Designing a minibinder against 6-carboxy-5,6,7,8-tetrahydropterin synthase

The target is bacterial 6-carboxy-5,6,7,8-tetrahydropterin synthase.

Target sequence: MLLLTKKTRFCCSHTLRKKEWNDQKNFEVFGQCSNLHGHNYILEVTVRGDINDESGMIINLNTVGKIVNEKIVNVIDHTNLNTDIPAFTDRVPTLENMVMVFWDWLEQALPPGTLAKLTLYETENNKIEYTKE

Starting binder sequence: MKIIRFFVPKSEAKDASKIIKDALIKNGLKLDAPFGYEGKVRINGPFSPDFDLYEMIFSSDLEPEYYTTFFVFLEKKGDNFLVTIQEETTKN

Co-folded model of the target and the binder:
Amino acid sequence: MLLLTKKTRFCCSHTLRKKEWNDQKNFEVFGQCSNLHGHNYILEVTVRGDINDESGMIINLNTVGKIVNEKIVNVIDHTNLNTDIPAFTDRVPTLENMVMVFWDWLEQALPPGTLAKLTLYETENNKIEYTKE
Amino acid sequence: MKIIRFFVPKSEAKDASKIIKDALIKNGLKLDAPFGYEGKVRINGPFSPDFDLYEMIFSSDLEPEYYTTFFVFLEKKGDNFLVTIQEETTKN
């Protein structure tokens, strides 16, 4: 099975907080992440499919890159997730929730069955991988 | 990653650019970015002492091996603003 990965990056700021909790509880649960801070993120979008006999490609990587830019990068880059992005109004913008939101956005934009995996790096030491099974 | 956080009384927070520049100089950070930055800049609102949050996010791609981003926040905390200046550098 062939897997093809498009790598992109963006930056954004966020606070890991629940509105229902006071500052002490938020700090107890989220630690320093309950203070507003930013990250440089790297997103790897992995797609799958058979090689098209005529083109020799699974999918055009320029098309994948354009979709990722339109649906994620151009929406998220240089924003505050908590204040600027409706998907995070009532959803804590954890690495886990970010990757799940991005999955939903890309799955709706890519041909059915094309999206195989998302990998989202928050630092060189922290990443999350998501596959739908 | 470098991060600086300090409080400024709300009565003294009329000029966000001066606050940021003074803080950078005081902490030995040499940045031209907030005042003559060439690169991608997003400002998430006009500064006012009455706003809950003023945010500036800058990035530079002047160095081919590295992507450097600065996050600057002025967050209202009672009668003060909590000022945050964060520098994040990531290898391309």
């Amino acid at each position: 099975m062939l897997l093809l990965t498009k790598k992109t990056r963006f930056c954004c700021s966020h606070t890991l907080r629940k509105k229902e909790w006071n500052d002490q509880k938020n700090f107890e649960v989220f630690g320093q992440c309950s203070n507003l801070h930013g990250h440089n993120y790297i997103l790897e979008v992995t797609v799958r499919g058979d090689i098209n006999d005529e083109s020799g490609m699974i999918i055009n990587l320029n098309t994948v890159g354009k979709i990722v830019n339109e649906k994620i990068v151009n929406v998220i880059d240089h924003t505050n997730l908590n204040t600027d992005i409706p998907a995070f109004t009532d959803r804590v913008p954890t690495l886990e929730n970010m990757v799940m939101v991005f999955w939903d956005w890309l799955e709706q934009a890519l041909p059915p069955g094309t999206l195989a995996k998302l990998t989202l790096y928050e630092t060189e030491n922290n990443k999350i991988e998501y596959t739908k099974e | 990653m470098k991060i600086i956080r300090f409080f400024v009384p709300k009565s003294e927070a009329k000029d966000a650019s001066k606050i940021i520049k003074d803080a950078l100089i005081k902490n030995g950070l040499k940045l031209d970015a907030p005042f003559g930055y060439e690169g991608k800049v997003r400002i998430n609102g006009p500064f006012s002492p009455d706003f809950d949050l003023y945010e500036m996010i800058f990035s530079s791609d002047l160095e081919p091996e590295y992507y450097t981003t600065f996050f600057v926040f002025l967050e209202k905390k009672g009668d003060n603003f909590l000022v945050t200046i964060q520098e994040e550098t990531t290898k391309n």

All structures and binding effects described here are computed predictions, not experimental measurements.

Does Y67D+Q86T improve predicted binding over the parent, meaning the best design so far?

Prediction: No, it makes binding worse, so the starting design remains the parent. On binder strand 5, Tyr67 rests against the target's Arg9 and Asn40. Asp67 trades that packing for a salt bridge with Arg9, while on strand 6, Thr86 loses the hydrogen bond from Gln86 to the target's Gly38 backbone. The new charge pair apparently cannot cover the losses.

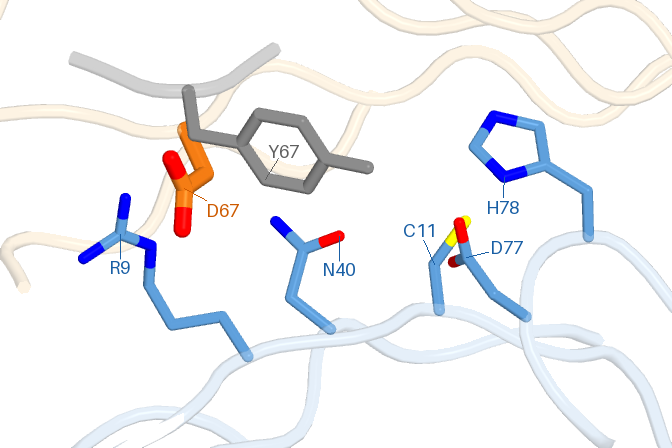
Y67D near the target's Arg9 and Asn40, with the old side chain gray, the new one orange and target residues blue. These views use one predicted model apiece and draw its polar contacts as dashes; some don't hold up in repeat predictions, and the text doesn't count them.

Should we expect F58L+F71L to leave binding intact, or change it?

Prediction: Change it, much for the worse. The binder's Phe71, on strand 5, spreads across the target's Cys11, Cys12, Ser13, Gly38 and His39, whereas Leu71 reaches only Gly38. Binder Phe58 hardly meets the target, so losing the broad ring at 71 is the likelier cause.

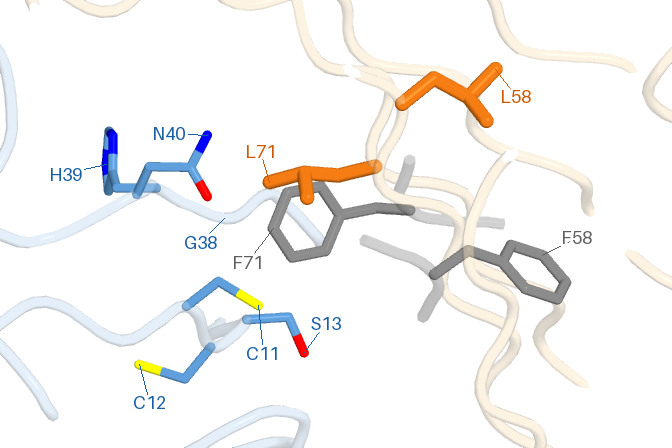
F71L and F58L, with the target's Cys11, Ser13, Gly38 and His39.

Does E55D+F73M sacrifice predicted binding strength?

Prediction: Yes, strength is sacrificed. On binder strand 4, Glu55 hydrogen-bonds to the target's Ser13 and Asn80, but the shorter Asp55 keeps only the bond to Asn80. On strand 5, Met73 retains contact with the target's Leu36 but misses Ser13 and His37, which Phe73 covers. Either substitution could be responsible.

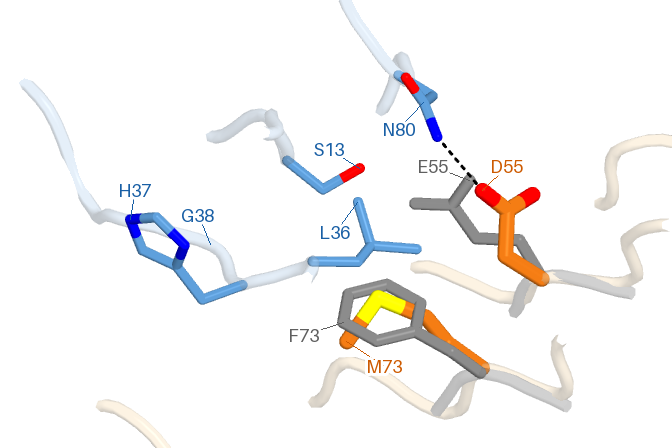
F73M and E55D, with the target's Ser13, Leu36, His37 and Asn80.

Does E55S+T69I raise, lower, or preserve predicted binding?

Prediction: Lowers it. The binder's small Ser55 makes no lasting contact. On strand 5, Ile69 still touches the target's Cys11 and now leans on Asn40, but it lacks the hydroxyl that lets Thr69 hydrogen-bond to that amide. The bond from binder Ser59 to target His78 also disappears.

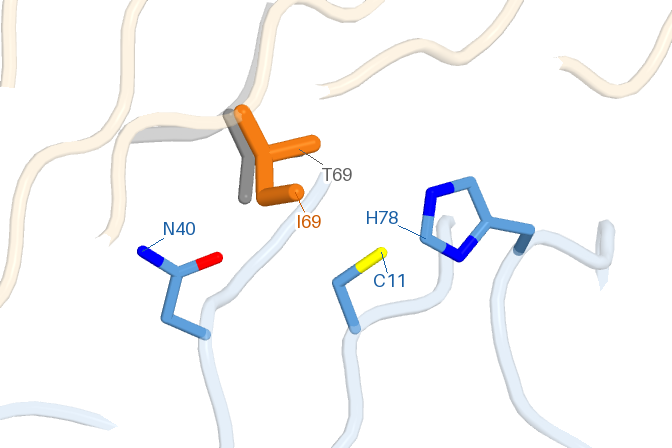
T69I beside the target's Cys11, Asn40 and His78.

Does Y67G+F71E improve predicted binding?

Prediction: No, it makes binding far worse. This mutant has no reliable docked position, so its contacts cannot be read. It removes both aromatic rings, and probably places a charge where the binder's Phe71 covers a largely uncharged patch.

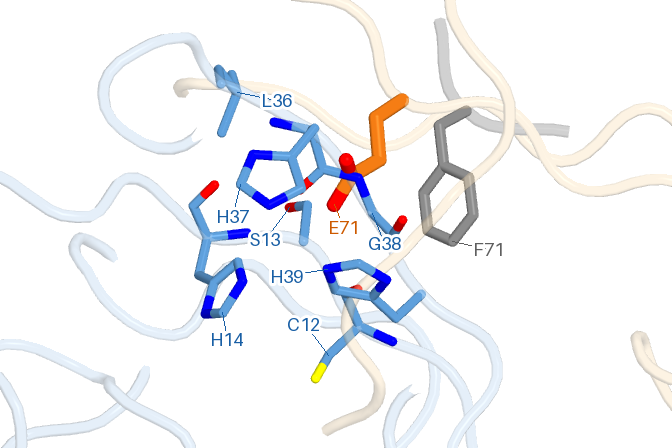
F71E, overlaid on the parent's pose, near the target's Cys12, Ser13, Gly38 and His39.

Should we expect Y67D+T69M to leave binding intact, or change it?

Prediction: Change it, for the worse. The binder's Asp67 keeps a backbone hydrogen bond to the target's Asn40 but loses the tyrosine's packing, this time without a salt bridge. Met69 touches the target's Cys11, Asn40 and His78, yet gives up the threonine's hydrogen bond. Extra nonpolar reach does not seem to compensate.

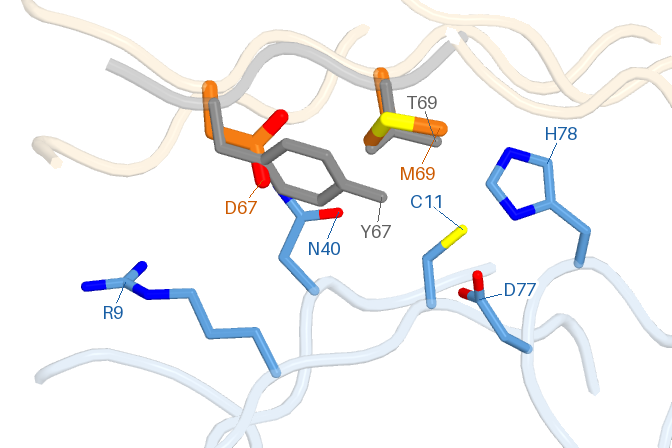
Y67D and T69M, with the target's Arg9, Cys11, Asn40 and His78.

Does K40Y+F73V sacrifice predicted binding strength?

Prediction: Yes, a great deal, and the mutant cannot be placed on the target with confidence. In the parent, Lys40 reaches from a binder loop to form a salt bridge with the target's Asp77, which tyrosine cannot do. Valine is also probably too small to cover the target's Ser13, Leu36 and His37 as Phe73 does.

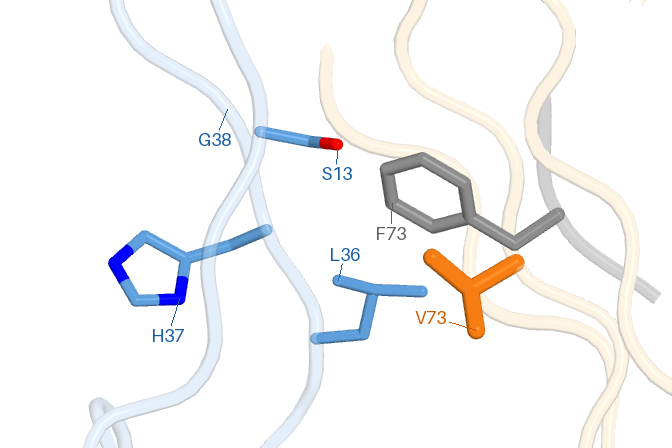
F73V, overlaid on the parent's pose, near the target's Ser13, Leu36 and His37.

Does L74M+T90S raise, lower, or preserve predicted binding?

Prediction: Preserves it, and with no clear gain the parent stays. Binder position 74 has no regular target contact with either side chain. On strand 6, Ser90 loses the packing of Thr90 against the target's Asn40 but keeps the hydrogen bond, suggesting that the hydroxyl matters more than the methyl group.

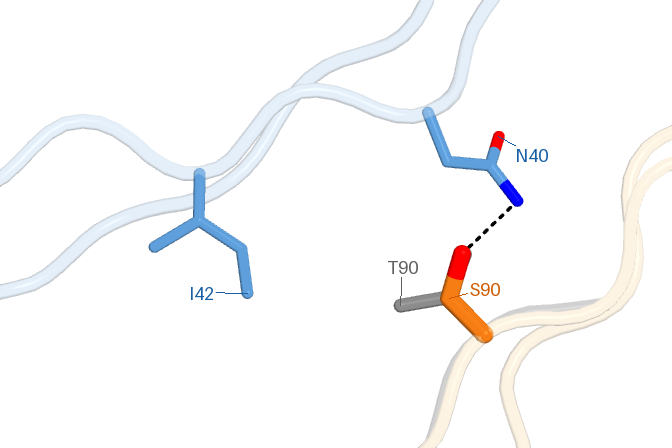
T90S beside the target's Asn40 and Ile42.

Does T84S+E88L improve predicted binding?

Prediction: No, it is roughly neutral. Both sites lie on binder strand 6, where Thr84 only grazes the target's Leu36. Leu88 sits against the target's His39 and Asn40, although the backbone hydrogen bond of Glu88 to Asn40 is gone. A negative charge here appears unnecessary.

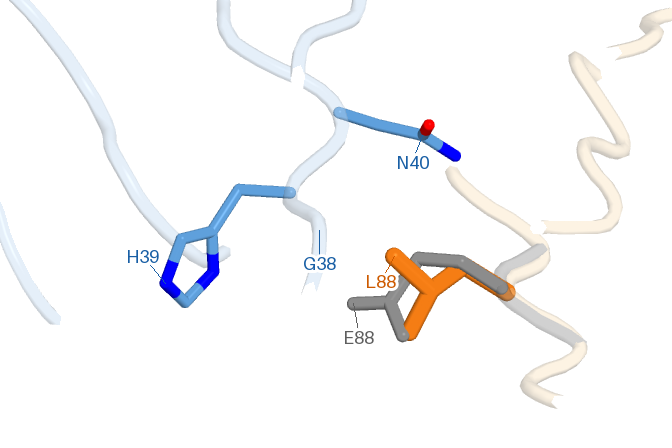
E88L beside the target's Gly38, His39 and Asn40.

Should we expect L53F+F58D to leave binding intact, or change it?

Prediction: Change it, for the worse. The binder's Leu53 touches the target's Leu36, but the bulkier Phe53 does not, and Asp58 finds no partner. Their strand 4 neighbors Glu55 and Ser59 also lose their hydrogen bonds to the target, which suggests that the whole strand sits less well.

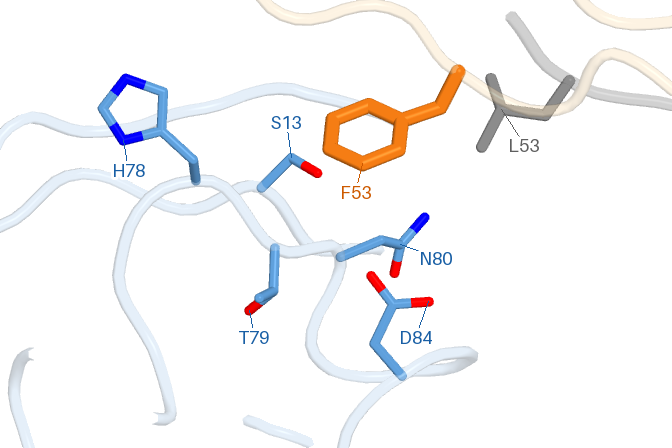
L53F, with the parent overlaid on the mutant's pose, near the target's Ser13, Thr79 and Asn80.

Does R5F+E88D sacrifice predicted binding strength?

Prediction: Yes, severely, and no dependable binding arrangement emerges. In the parent, Arg5 on binder strand 1 touches the target's Asn35 and hydrogen-bonds to the Leu36 backbone. A rigid ring may fit poorly there, or the short, charged Asp88 may be awkward beside the target's Asn40. This mutant cannot separate the two.

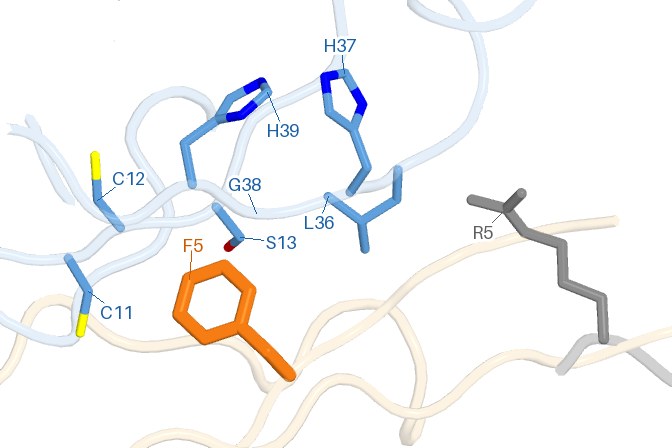
R5F, overlaid on the parent's pose, near the target's Leu36, His37 and Gly38.

Does R5M+F73W raise, lower, or preserve predicted binding?

Prediction: Preserves it. The binder's Met5 gives up the arginine's contacts, so these alone are unlikely to explain the large drop with R5F+E88D. Trp73 loses the target's Ser13 but still covers Leu36 and His37. Set beside the methionine and valine mutants, this suggests that position 73 prefers an aromatic ring.

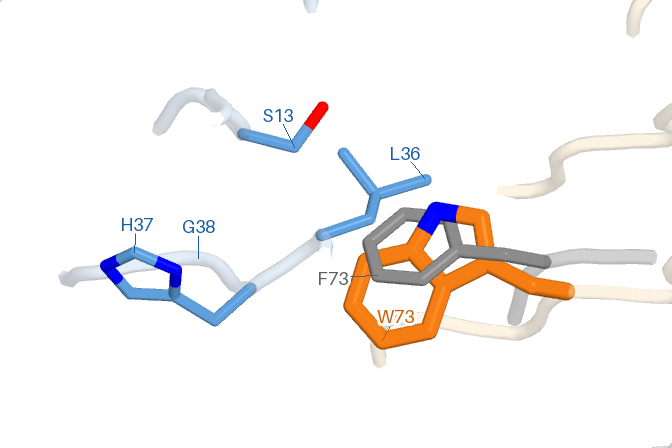
F73W against the target's Ser13, Leu36 and His37.

Does Y67G+Q86H improve predicted binding?

Prediction: No, it makes binding worse. The binder's His86 reproduces both the packing and the hydrogen bond of Gln86 at the target's Gly38. Gly67 keeps its backbone bond to the target's Asn40 but has no side chain to lay against Arg9, making the missing ring the more plausible cause.

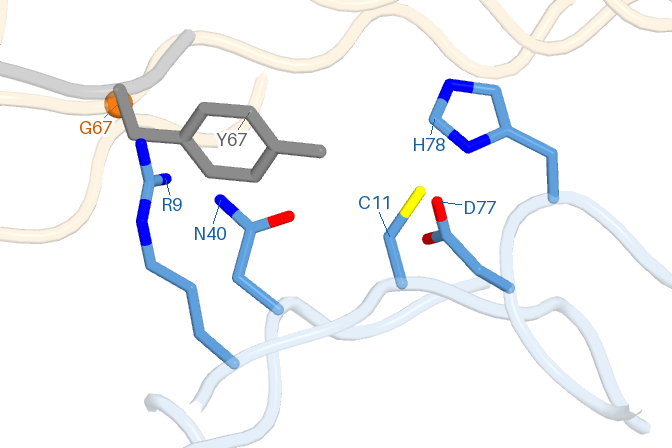
Y67G near the target's Arg9 and Asn40.

Should we expect I57V+F71P to leave binding intact, or change it?

Prediction: Change it, greatly for the worse, leaving no trustworthy docked model. Valine shortens the binder side chain that meets the target's His78. Proline removes the Phe71 ring and, lacking a backbone NH, may also disrupt strand 5. Every mutant that replaces Phe71 shows a large predicted loss.

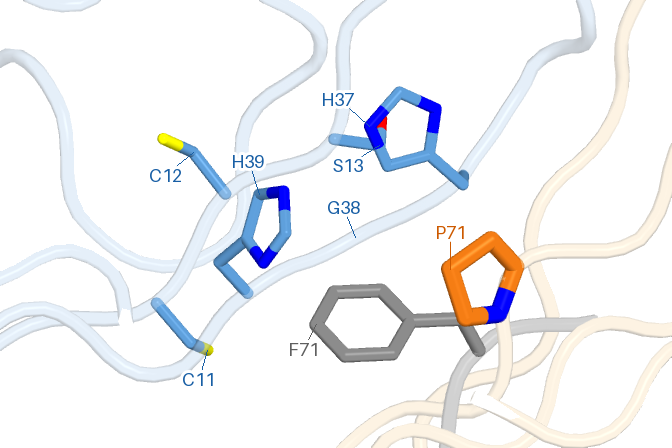
F71P, overlaid on the parent's pose, near the target's Cys11, Ser13, Gly38 and His39.

Does R5M+Y67F sacrifice predicted binding strength?

Prediction: No, strength is preserved. The binder's Met5 again makes no stable contact, while Phe67 lies against the target's Arg9 and Asn40 as tyrosine does and keeps the backbone hydrogen bond. The ring seems to be the useful part, and its hydroxyl dispensable.

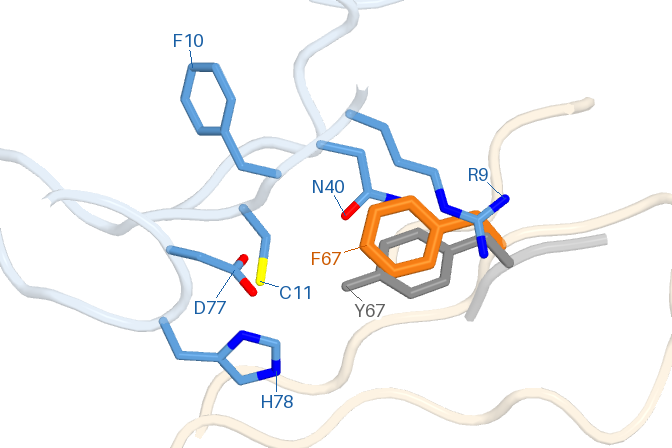
Y67F against the target's Arg9 and Asn40.

Does R5K+Y67F raise, lower, or preserve predicted binding?

Prediction: Preserves it. Although still positive, the binder's Lys5 does not take over the arginine's contacts. Phe67 loses its backbone bond to the target's Asn40 here but still packs against Arg9 and Asn40, which again points to the ring as the main contribution.

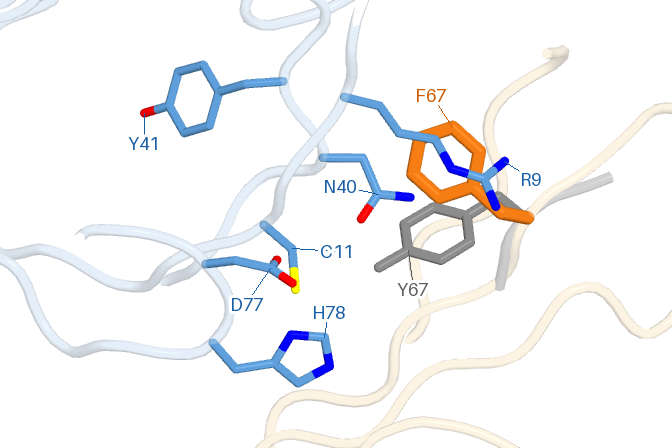
Y67F with the target's Arg9, Asn40 and Tyr41.

Does I57N+E75D improve predicted binding?

Prediction: No, it makes binding worse. The binder's Asn57 still meets the target's His78, but with a polar amide in place of a hydrophobic side chain. Asp75 falls short of the target's Leu36, which Glu75 reaches, and binder Arg5 loses its bond there. Poorer packing at either site could explain the result.

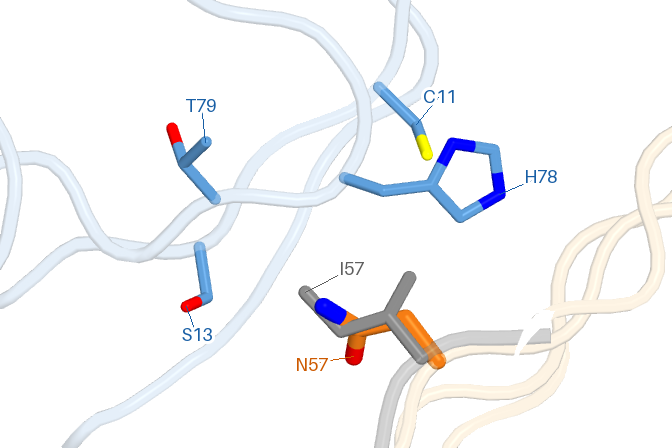
I57N near the target's Cys11, His78 and Thr79.

Should we expect E55M+E88T to leave binding intact, or change it?

Prediction: Change it, for the better, and this mutant becomes the parent. The binder's Met55 exchanges hydrogen bonds with the target's Ser13 and Asn80 for packing against Thr79, while Thr88 only brushes the target's Gly38 and Asn40.

The binder also shifts. Its Asp32 backbone hydrogen-bonds to the target's His78, its Pro34 rests on the same residue, and its Leu53 reaches the target's Asn80. Binder Lys40 and Ser59 let go of His78, and Thr69 leaves the target's Cys11. Since the aspartate and serine mutants fare worse, a long nonpolar side chain may suit position 55, though neither substitution is tested alone.

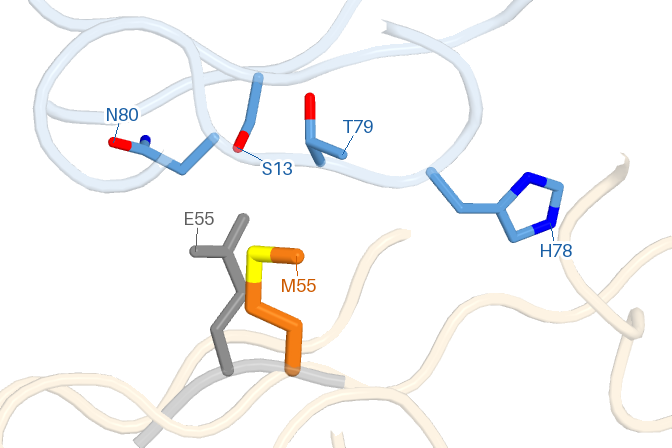
E55M among the target's Ser13, His78, Thr79 and Asn80.

Does P34Q+F35H sacrifice predicted binding strength?

Prediction: No, strength improves over the new parent, and both substitutions are kept. They lie on binder strand 2, where Pro34 touches the target's His78, and Phe35 touches the target's Val73 and makes a backbone hydrogen bond to Asp77. Gln34 has no lasting contact, while His35 hydrogen-bonds to the His78 backbone instead.

The binder's Asp32 loses its bond, but Ala33 now packs against the target's His78, and binder Tyr37 meets the target's Thr83 and hydrogen-bonds to Asp84. The gain may come from this reseating of the strand rather than from either side chain alone.

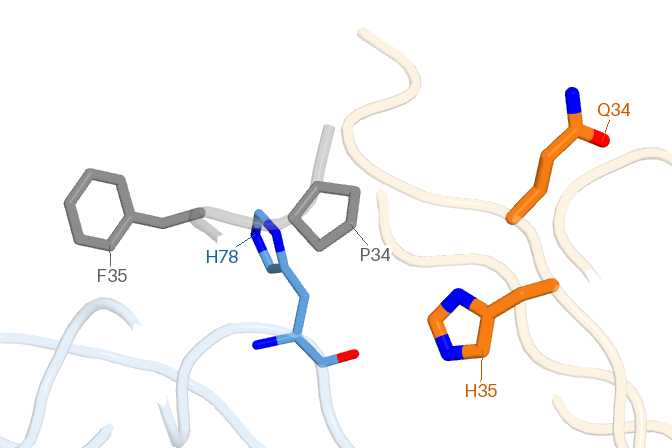
F35H and P34Q near the target's His78, with the parent overlaid on the mutant's pose.

The best design overall carries P34Q+F35H+E55M+E88T. It is predicted to bind far better than the starting design, with a confidently modelled interface.

Final binder sequence: MKIIRFFVPKSEAKDASKIIKDALIKNGLKLDAQHGYEGKVRINGPFSPDFDLYMMIFSSDLEPEYYTTFFVFLEKKGDNFLVTIQETTTKN

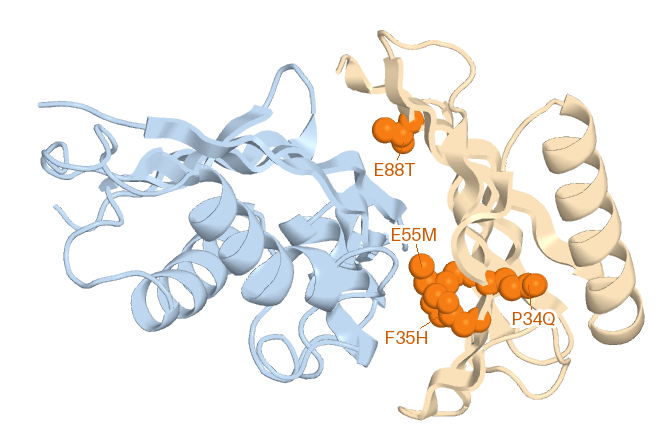
The final complex, with the target pale blue, the binder pale orange and side chains that differ from the start shown as orange spheres.

The predictions favor a binder with aromatic rings along strand 5: phenylalanine at 71 over the target's Cys11, Gly38 and His39, phenylalanine or tryptophan at 73 over Leu36 and His37, and tyrosine or phenylalanine at 67 against Arg9 and Asn40. They also favor hydroxyl groups at binder positions 69 and 90 for the target's Asn40, and a hydrogen-bonding side chain such as glutamine at 86 for the Gly38 backbone.

Around the target's His78 to Asp84, the favored arrangement combines nonpolar packing from binder Leu53, Met55 and Ile57 with hydrogen bonds from His35 and Tyr37, and a salt bridge from Arg42 to Asp84. Binder positions 5 and 88 accept some changes, but not phenylalanine and aspartate together. Because substitutions come in pairs, these preferences are inferences. The predictions argue against short side chains at 55, nonpolar replacements at 69 and, above all, giving up the rings at 67, 71 and 73.